Nanobody side chains against a mixed greasy and charged site on a Betaproteobacteria recombinase

The chemical problem here is a site that asks for several things at once. The target is a recombinase from Betaproteobacteria (the sequence may be one domain of it), and the patch in question mixes helix, strand and loop. One part is oily and aromatic, another carries a negative charge, and a third carries positive charges. A binder has to place greasy, basic and acidic side chains side by side, each facing the right neighbor. The binder is a nanobody, numbered sequentially along the chain shown, not by an antibody scheme.

Target sequence: MSARLYKEFVLSGPAVWQLVKELVREHAKAYIERGTPLRVIFTTEERRRSVEANAHYWGYVLRSIAEQAWVNDRQFDADTWHEYYAGLYCPKVEFVLPTGEIATRRKSTSEMGQKEFAEYVTRVQSNAAQEHAVEFTNGF

Starting nanobody: EVKLVESGGGLVQPGGSLRLSCAASGSTSSIRRMGWYRQTPGKQRDLVADIFAGIMTRYGDSVKGRFTISRDNTKNTVYLQMNSLKPEDTAVYYCYGWAKGGFDYWGQGTQVTVSS

Folding the sequences together gives this model.
Amino acid sequence: MSARLYKEFVLSGPAVWQLVKELVREHAKAYIERGTPLRVIFTTEERRRSVEANAHYWGYVLRSIAEQAWVNDRQFDADTWHEYYAGLYCPKVEFVLPTGEIATRRKSTSEMGQKEFAEYVTRVQSNAAQEHAVEFTNGF
Amino acid sequence: EVKLVESGGGLVQPGGSLRLSCAASGSTSSIRRMGWYRQTPGKQRDLVADIFAGIMTRYGDSVKGRFTISRDNTKNTVYLQMNSLKPEDTAVYYCYGWAKGGFDYWGQGTQVTVSS
């Protein structure tokens, strides 16, 4: 037995549930006896964006833009480029004020799920490449 | 808590020029993007021009080369210089502002009419 068991499933249908049941049947008793019982977490598949996705956006995408793009003989930092693109590409959302009035604001990138965030980052990269001559290399 | 007030609209002949102004008042330090949209009856508002951080500009395709947006950072005022005006530029022009925290602000609009 390994020192640690970690498995993730997406419950897309009954067949996947059978796989979950088999894993529990095979392992649960042994881990109870070791004093390290299995922990099960149920969440929706639309997770908050991963640490890796956020690090890619800030550490690679925005950094590349900050280092390569020039506007009127100036460069701007990653925070400024984030504000720029968030203002362009974050969608509007409605919310209810304490008075009962409906107001709108732009969604924060922190409120985006993983798929929505990936699409947003793609739009940012496309615009930066097209409008600011930023190069994003997948070649390592 | 931001108010945007447009001025400078009016009637002008084709080929003429106008300069629109939009003054922002209130909690203006958070405003990062200001600009202009225009609307004709029955249509959605279209981007005319905006300016981010006082220097990054965008223009609608139909106005590139004819219109110039600028911002006076000391007065929180944005200007739209409109040259070589055409009848199709006739619209209500709205000042637009975007602030940190994601809030949008709109002015009441100023009419621009380009007609013989």

On the target, Val71, Phe76, Trp81, Tyr84 and Leu88 supply the greasy surface, Glu83 the negative charge, and Lys92 and Arg106 the positive charge. In the starting model, binder CDR2 residues Phe52, Ile55 and Met56 cover much of the greasy part, while Arg58 lies against Leu88. Binder Arg32 and Lys100 form salt bridges with Glu83, and binder Asp104 forms one with Lys92. Every structure and every effect on binding described here is computed, and nothing has been tested at the bench.

1. The first candidate combines Y96G and G102F, both in CDR3. Predicted binding is essentially unchanged, so the starting design stays the best design so far. Tyr96 only grazes target Arg106, and Gly96 has no steady contact. Phe102 lies against target Arg105 and keeps the backbone-to-backbone hydrogen bond that Gly102 makes with Arg106. Elsewhere, binder Trp98 loses Gly87 and binder Arg33 loses Leu88, while binder Phe52 gains Thr80. Gains and losses may roughly cancel.

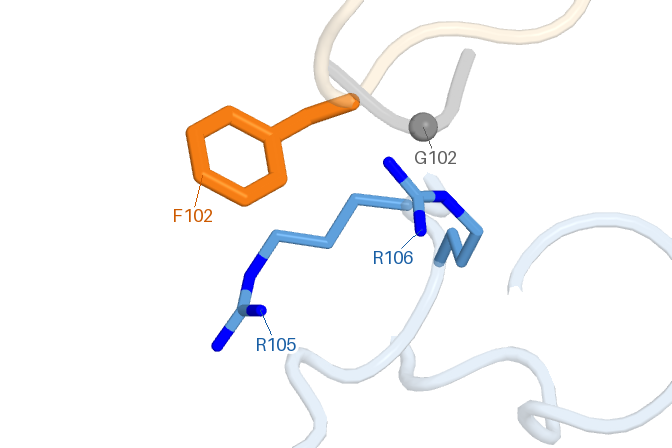
Close-up of G102F near target Arg105 and Arg106, with the old side chain gray, the new one orange and the target's residues blue. These views use one predicted model apiece and draw its polar contacts as dashes; the discussion ignores those that don't recur across predictions.

2. Next come F52L in CDR2 and D104S in CDR3. This pair is predicted to be harmful, and the starting design is kept. Phe52 covers target Glu83 and Tyr84, and Asp104 holds Lys92 through a salt bridge; the model cannot place either replacement reliably. Leucine is not aromatic and serine has no charge, so both changes plausibly cost something, but the pair does not show which matters more.

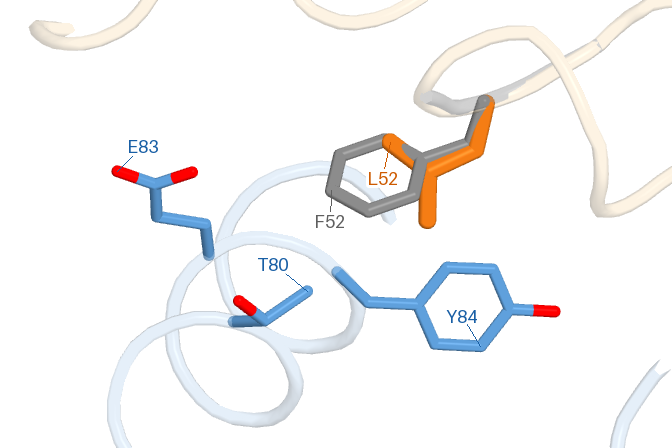
Close-up of F52L, laid onto the earlier design's pose, with target Thr80, Glu83 and Tyr84.

3. M56G is a single substitution in CDR2, and predicted binding is weaker. The best design so far does not change. Met56 sits in the greasy pocket formed by target Val71, Phe76, Trp81 and Tyr84. Glycine has no side chain to fill that space, which probably explains the loss, although the variant's own pose is too uncertain to read contacts from.

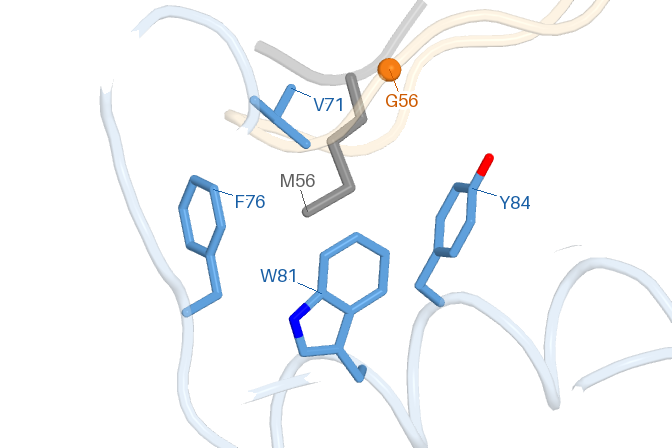
Close-up of M56G with target Val71, Phe76, Trp81 and Tyr84.

4. With G102Y alone, the candidate scores about level with the starting design, which remains in place. The new tyrosine only brushes target Thr104 and Arg105, and the backbone hydrogen bond between Gly102 and Arg106 disappears. Binder Met56 also loses its contact with Val71. On this background the larger aromatic side chain seems to find no firm partner to repay those losses.

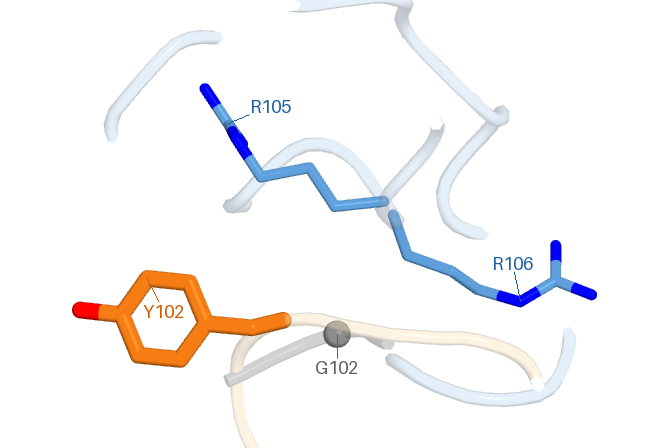
Close-up of G102Y with target Arg105 and Arg106.

5. D104R reverses the charge at a single CDR3 position, and it is predicted to destabilize the complex. It is not carried forward. Asp104 forms a salt bridge with target Lys92. Arginine would bring a positive charge toward a positive charge, so repulsion is the likely reason, though the model gives no dependable position for the new side chain.

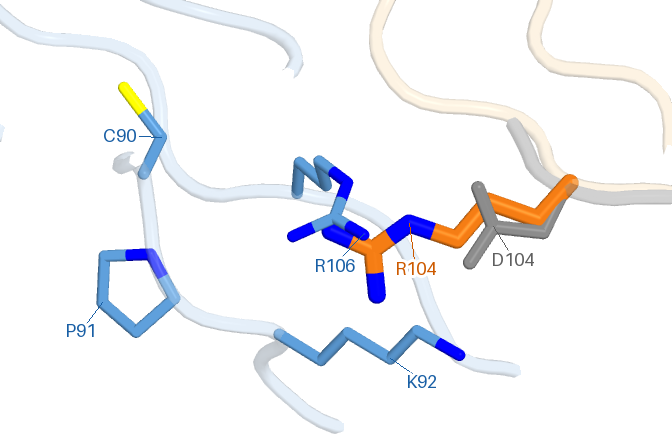
Close-up of D104R, laid onto the earlier design's pose, with target Cys90, Pro91, Lys92 and Arg106.

6. The sixth candidate joins R33L in CDR1 to I55V in CDR2. It is superior by the score and becomes the best design so far. Arg33 had hydrogen-bonded to the backbone of target Tyr84 and rested on Leu88; Leu33 has no steady target contact. Val55 stays against Phe76, and its backbone now hydrogen-bonds to Asn72. The backbone of binder Ala99 gains a hydrogen bond to Arg106, while Lys100 loses its salt bridge with Glu83. The new backbone bonds may contribute, but the two substitutions cannot be separated.

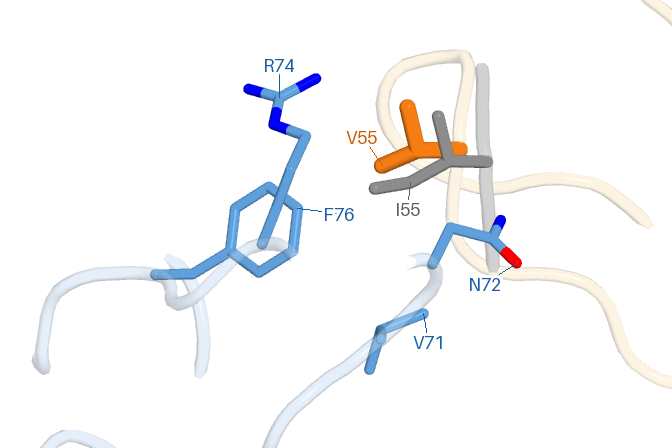
Close-up of I55V with target Val71, Asn72, Arg74 and Phe76.

7. R58Y and G102A are tried together on the new background. Predicted binding is much weaker, and the pair is dropped. Arg58 had light contact with target Tyr84 and Leu88, and Gly102 paired backbone to backbone with Arg106. Neither replacement has a reliable modelled contact. Such modest contacts do not account for so large a drop, and the fault could lie with either change or with both.

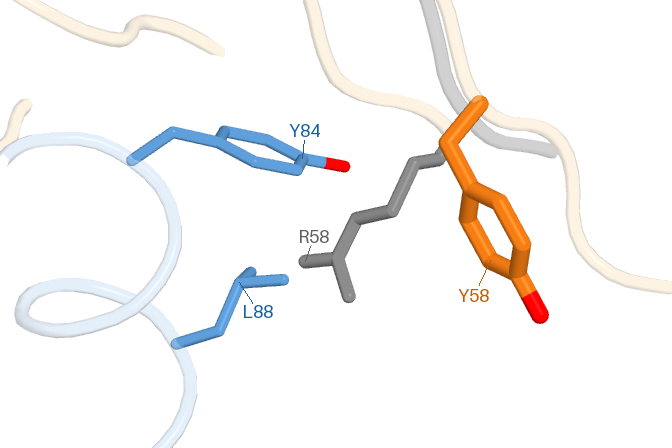
Close-up of R58Y, laid onto the earlier design's pose, with target Tyr84 and Leu88.

8. Three CDR3 substitutions arrive at once: A99S, G101P and F103I. Together they are predicted to be severely harmful, so the best design so far stands. The backbone of Ala99 had hydrogen-bonded to target Arg106, Gly101 had sat close to Arg105, and Phe103 had covered Phe95 and Arg105. None of the three new residues is placed with confidence. Proline is rigid and isoleucine is not aromatic, so loop shape and lost aromatic contact are both possible causes.

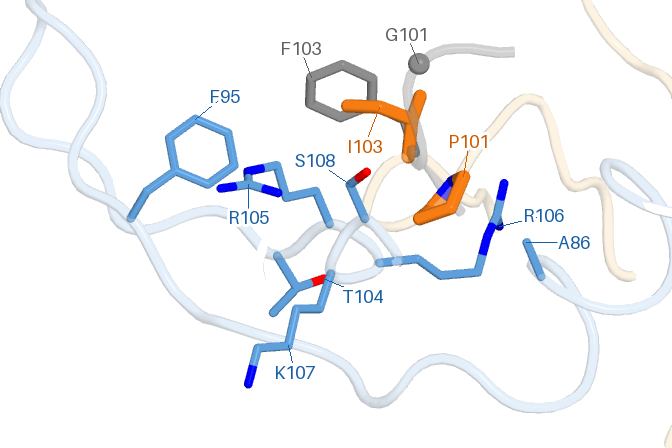
Close-up of G101P and F103I, laid onto the earlier design's pose, with target residues including Phe95, Arg105 and Arg106.

9. This candidate brings together A53L in CDR2 with G102Y and D104E in CDR3. Predicted binding is far stronger, and it takes over as the best design so far. Ala53 had no steady contact, whereas Leu53 lightly touches target Phe76 and Thr80. The side chain of Tyr102 hydrogen-bonds to the backbone of Glu83 and lies against Glu83, Ala86, Gly87 and Arg106. Glu104 keeps the salt bridges to Lys92 and Arg106 that Asp104 made. Some backbone hydrogen bonds are lost, from Val55 to Asn72 and from Ala99 to Arg106. Tyr102 shows the largest change in contacts, but the gain belongs to the trio.

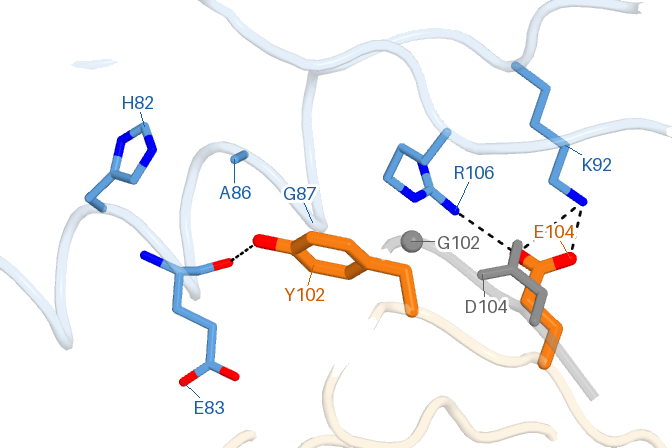
Close-up of G102Y and D104E with target residues including Glu83, Gly87, Lys92 and Arg106.

10. R32K and R58K exchange two arginines for lysines. The complex is predicted to be strongly destabilized, and both arginines are retained. Arg32 forms a salt bridge with target Glu83, and Arg58 rests on Leu88. Both lysines keep the positive charge, yet neither has a trustworthy pose. Charge alone therefore seems not to be enough, though the pair does not say which arginine matters more.

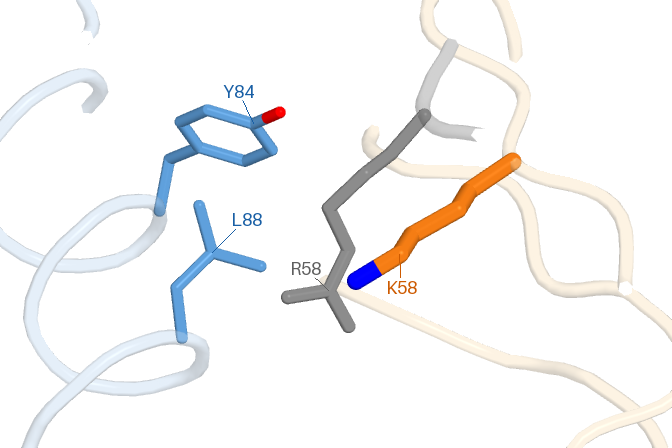
Close-up of R58K with target Tyr84 and Leu88.

11. M56I is tested alone, and predicted binding is improved. It becomes the best design so far. Ile56 touches the same target residues as Met56 did: Val71, Phe76, Trp81 and Tyr84. Both side chains are greasy and suit this pocket, but the contacts do not explain why isoleucine does better.

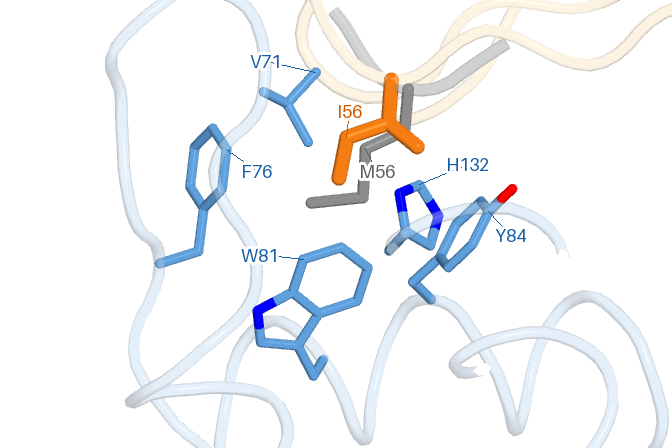
Close-up of M56I with target Val71, Phe76, Trp81, Tyr84 and His132.

12. F52W and L53P change two neighbors in CDR2. The candidate is far inferior by the score and is set aside. Phe52 covers target Thr80, Glu83 and Tyr84, while Leu53 reaches Phe76. The model does not settle on a position for either new residue. Tryptophan is bulkier than phenylalanine, and proline is stiffer than leucine, so a poor fit is a fair guess, with the blame unassigned.

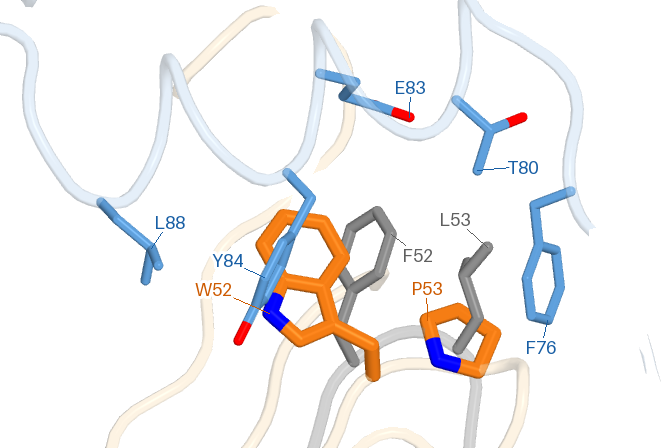
Close-up of F52W and L53P, laid onto the earlier design's pose, with target residues including Phe76, Thr80, Glu83 and Tyr84.

13. R32S, V55I and I56V come as a set. Predicted binding is greatly reduced, and none of them is kept. Arg32 had paired with target Glu83, Val55 had sat against Val71, Arg74 and Phe76, and Ile56 had filled the pocket around Trp81. No contact of the variant can be read with confidence. Serine carries no charge to answer Glu83, which is one likely cost among three changes.

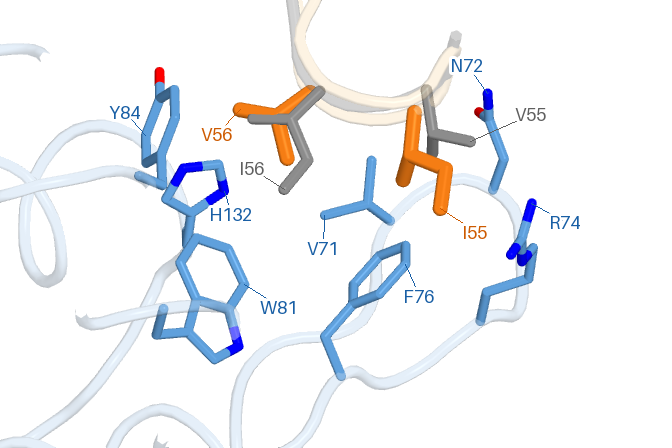
Close-up of I56V and V55I, laid onto the earlier design's pose, with target residues including Val71, Phe76, Trp81 and Tyr84.

14. E104R is a lone charge reversal, and it is predicted to be very harmful. The best design so far keeps Glu104, which bridges to both target Lys92 and Arg106. Arginine would set a positive charge beside two others. Repulsion again looks like the simplest explanation, even though the new side chain is not placed reliably.

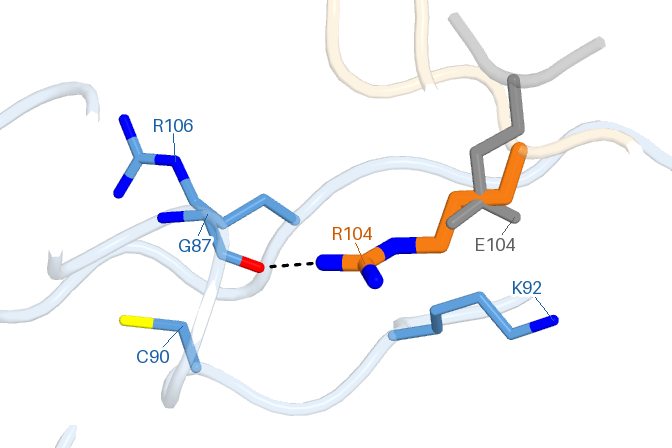
Close-up of E104R with target Gly87, Cys90, Lys92 and Arg106.

15. I56T changes only the CDR2 pocket residue, and predicted binding is far weaker. Isoleucine remains. Ile56 rests among target Val71, Phe76, Trp81 and Tyr84. Threonine is smaller and carries a polar hydroxyl, a probable mismatch for greasy surroundings, and the model finds no sure place for it.

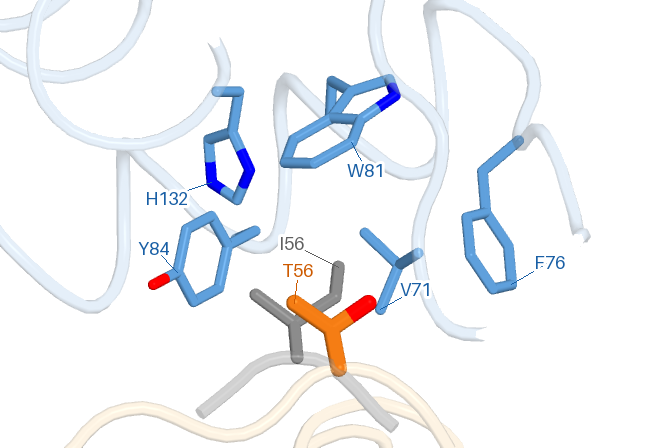
Close-up of I56T with target Val71, Phe76, Trp81, Tyr84 and His132.

16. Here R32K joins V55I and I56V. The set is predicted to destabilize the complex severely, and it goes no further. This time the contacts are readable. Lys32 still lies against target Glu83, but the modelled salt bridge is gone. Ile55 keeps the neighbors of Val55. Val56 holds Val71 and Tyr84 but loses Phe76 and Trp81, perhaps because valine is smaller. The individual shares remain unknown.

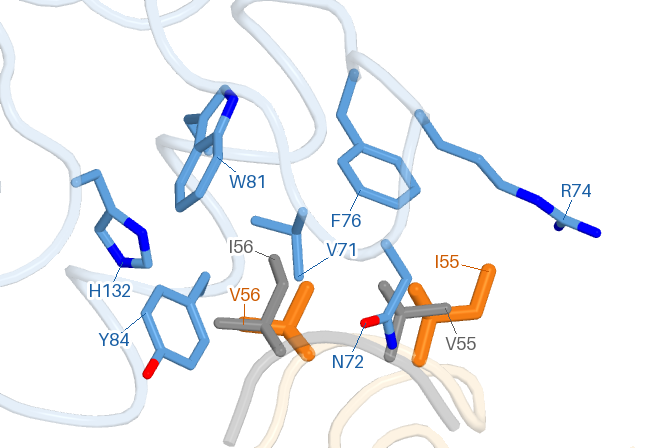
Close-up of I56V and V55I with target residues including Val71, Phe76, Trp81 and Tyr84.

17. I56V, Y102W and E104S are made together, and predicted binding falls sharply. All three original residues stay. They had covered the Trp81 pocket, the Glu83 to Gly87 stretch with Arg106, and the Lys92 and Arg106 charges, respectively. The replacements have no dependable contacts. Serine cannot supply the lost negative charge, a likely part of the damage, but the trio hides how much each change costs.

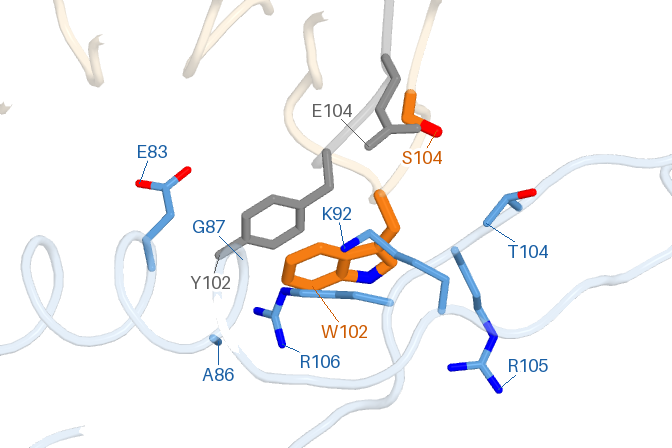
Close-up of Y102W and E104S with target residues including Glu83, Gly87, Lys92 and Arg106.

18. Y102I is a single substitution, and the candidate is far inferior by the score. Tyr102 is kept. Its side chain hydrogen-bonds to the backbone of target Glu83 and lies against Glu83, Ala86, Gly87 and Arg106. Ile102 merely skims Arg106, and binder Phe52 also loses Thr80. Isoleucine is greasy but has neither a hydroxyl nor an aromatic ring, which plausibly accounts for the loss.

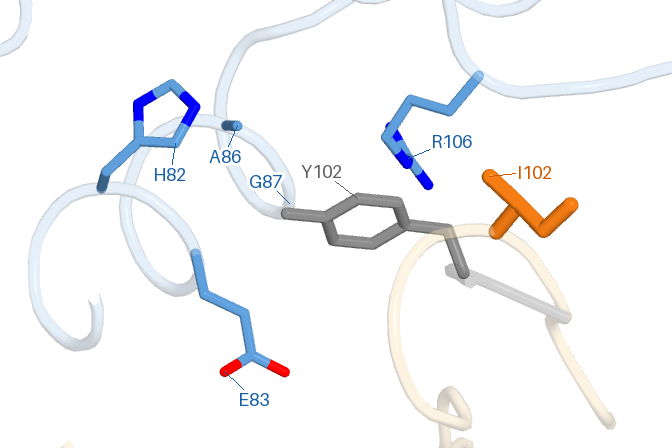
Close-up of Y102I with target His82, Glu83, Ala86, Gly87 and Arg106.

That was the last candidate. The overall best is the design reached with M56I, which also carries R33L, A53L, I55V, G102Y and D104E. Its predicted binding is far stronger than that of the starting nanobody, and its modelled interface is confident.

Final nanobody: EVKLVESGGGLVQPGGSLRLSCAASGSTSSIRLMGWYRQTPGKQRDLVADIFLGVITRYGDSVKGRFTISRDNTKNTVYLQMNSLKPEDTAVYYCYGWAKGYFEYWGQGTQVTVSS

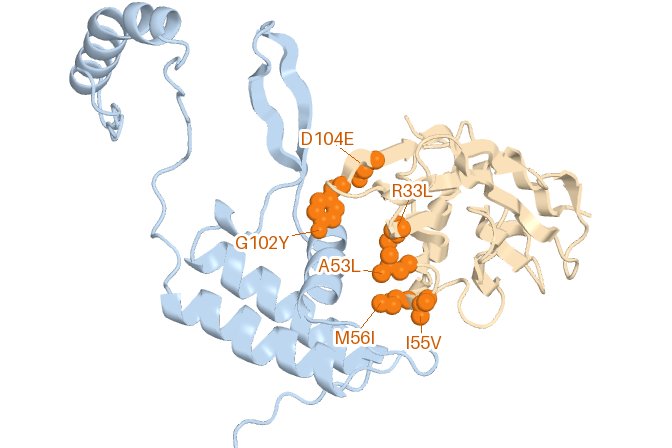
The whole final complex, with the target pale blue, the binder pale orange and the side chains that differ from the start shown as orange spheres.

What does this target want from a binder? The clearest answers come from positions tested alone. At binder position 104 the predictions favor an acid facing target Lys92 and Arg106; arginine fails there on two backgrounds. Whether glutamate beats aspartate was never isolated. At position 56 they favor a greasy side chain for the Val71, Phe76, Trp81 and Tyr84 pocket, with isoleucine ahead of methionine and both glycine and threonine poor. Valine there appears only in losing combinations, so its own cost is uncertain.

Position 102 depends on its surroundings. Tyrosine makes little difference on the starting background, yet replacing it with isoleucine in the later design is very costly. The predictions favor an aromatic residue there that can also hydrogen-bond to the backbone of Glu83.

The other lessons are softer, because those changes always came in company. Arg32 opposite Glu83, Arg58 near Leu88 and Phe52 over Glu83 and Tyr84 look worth keeping. Leucine at 53 and valine at 55 belong to favored combinations, as does leucine at 33, which makes no steady contact itself. What the predictions advise against most firmly is positive charge at 104 and an empty or polar side chain at 56.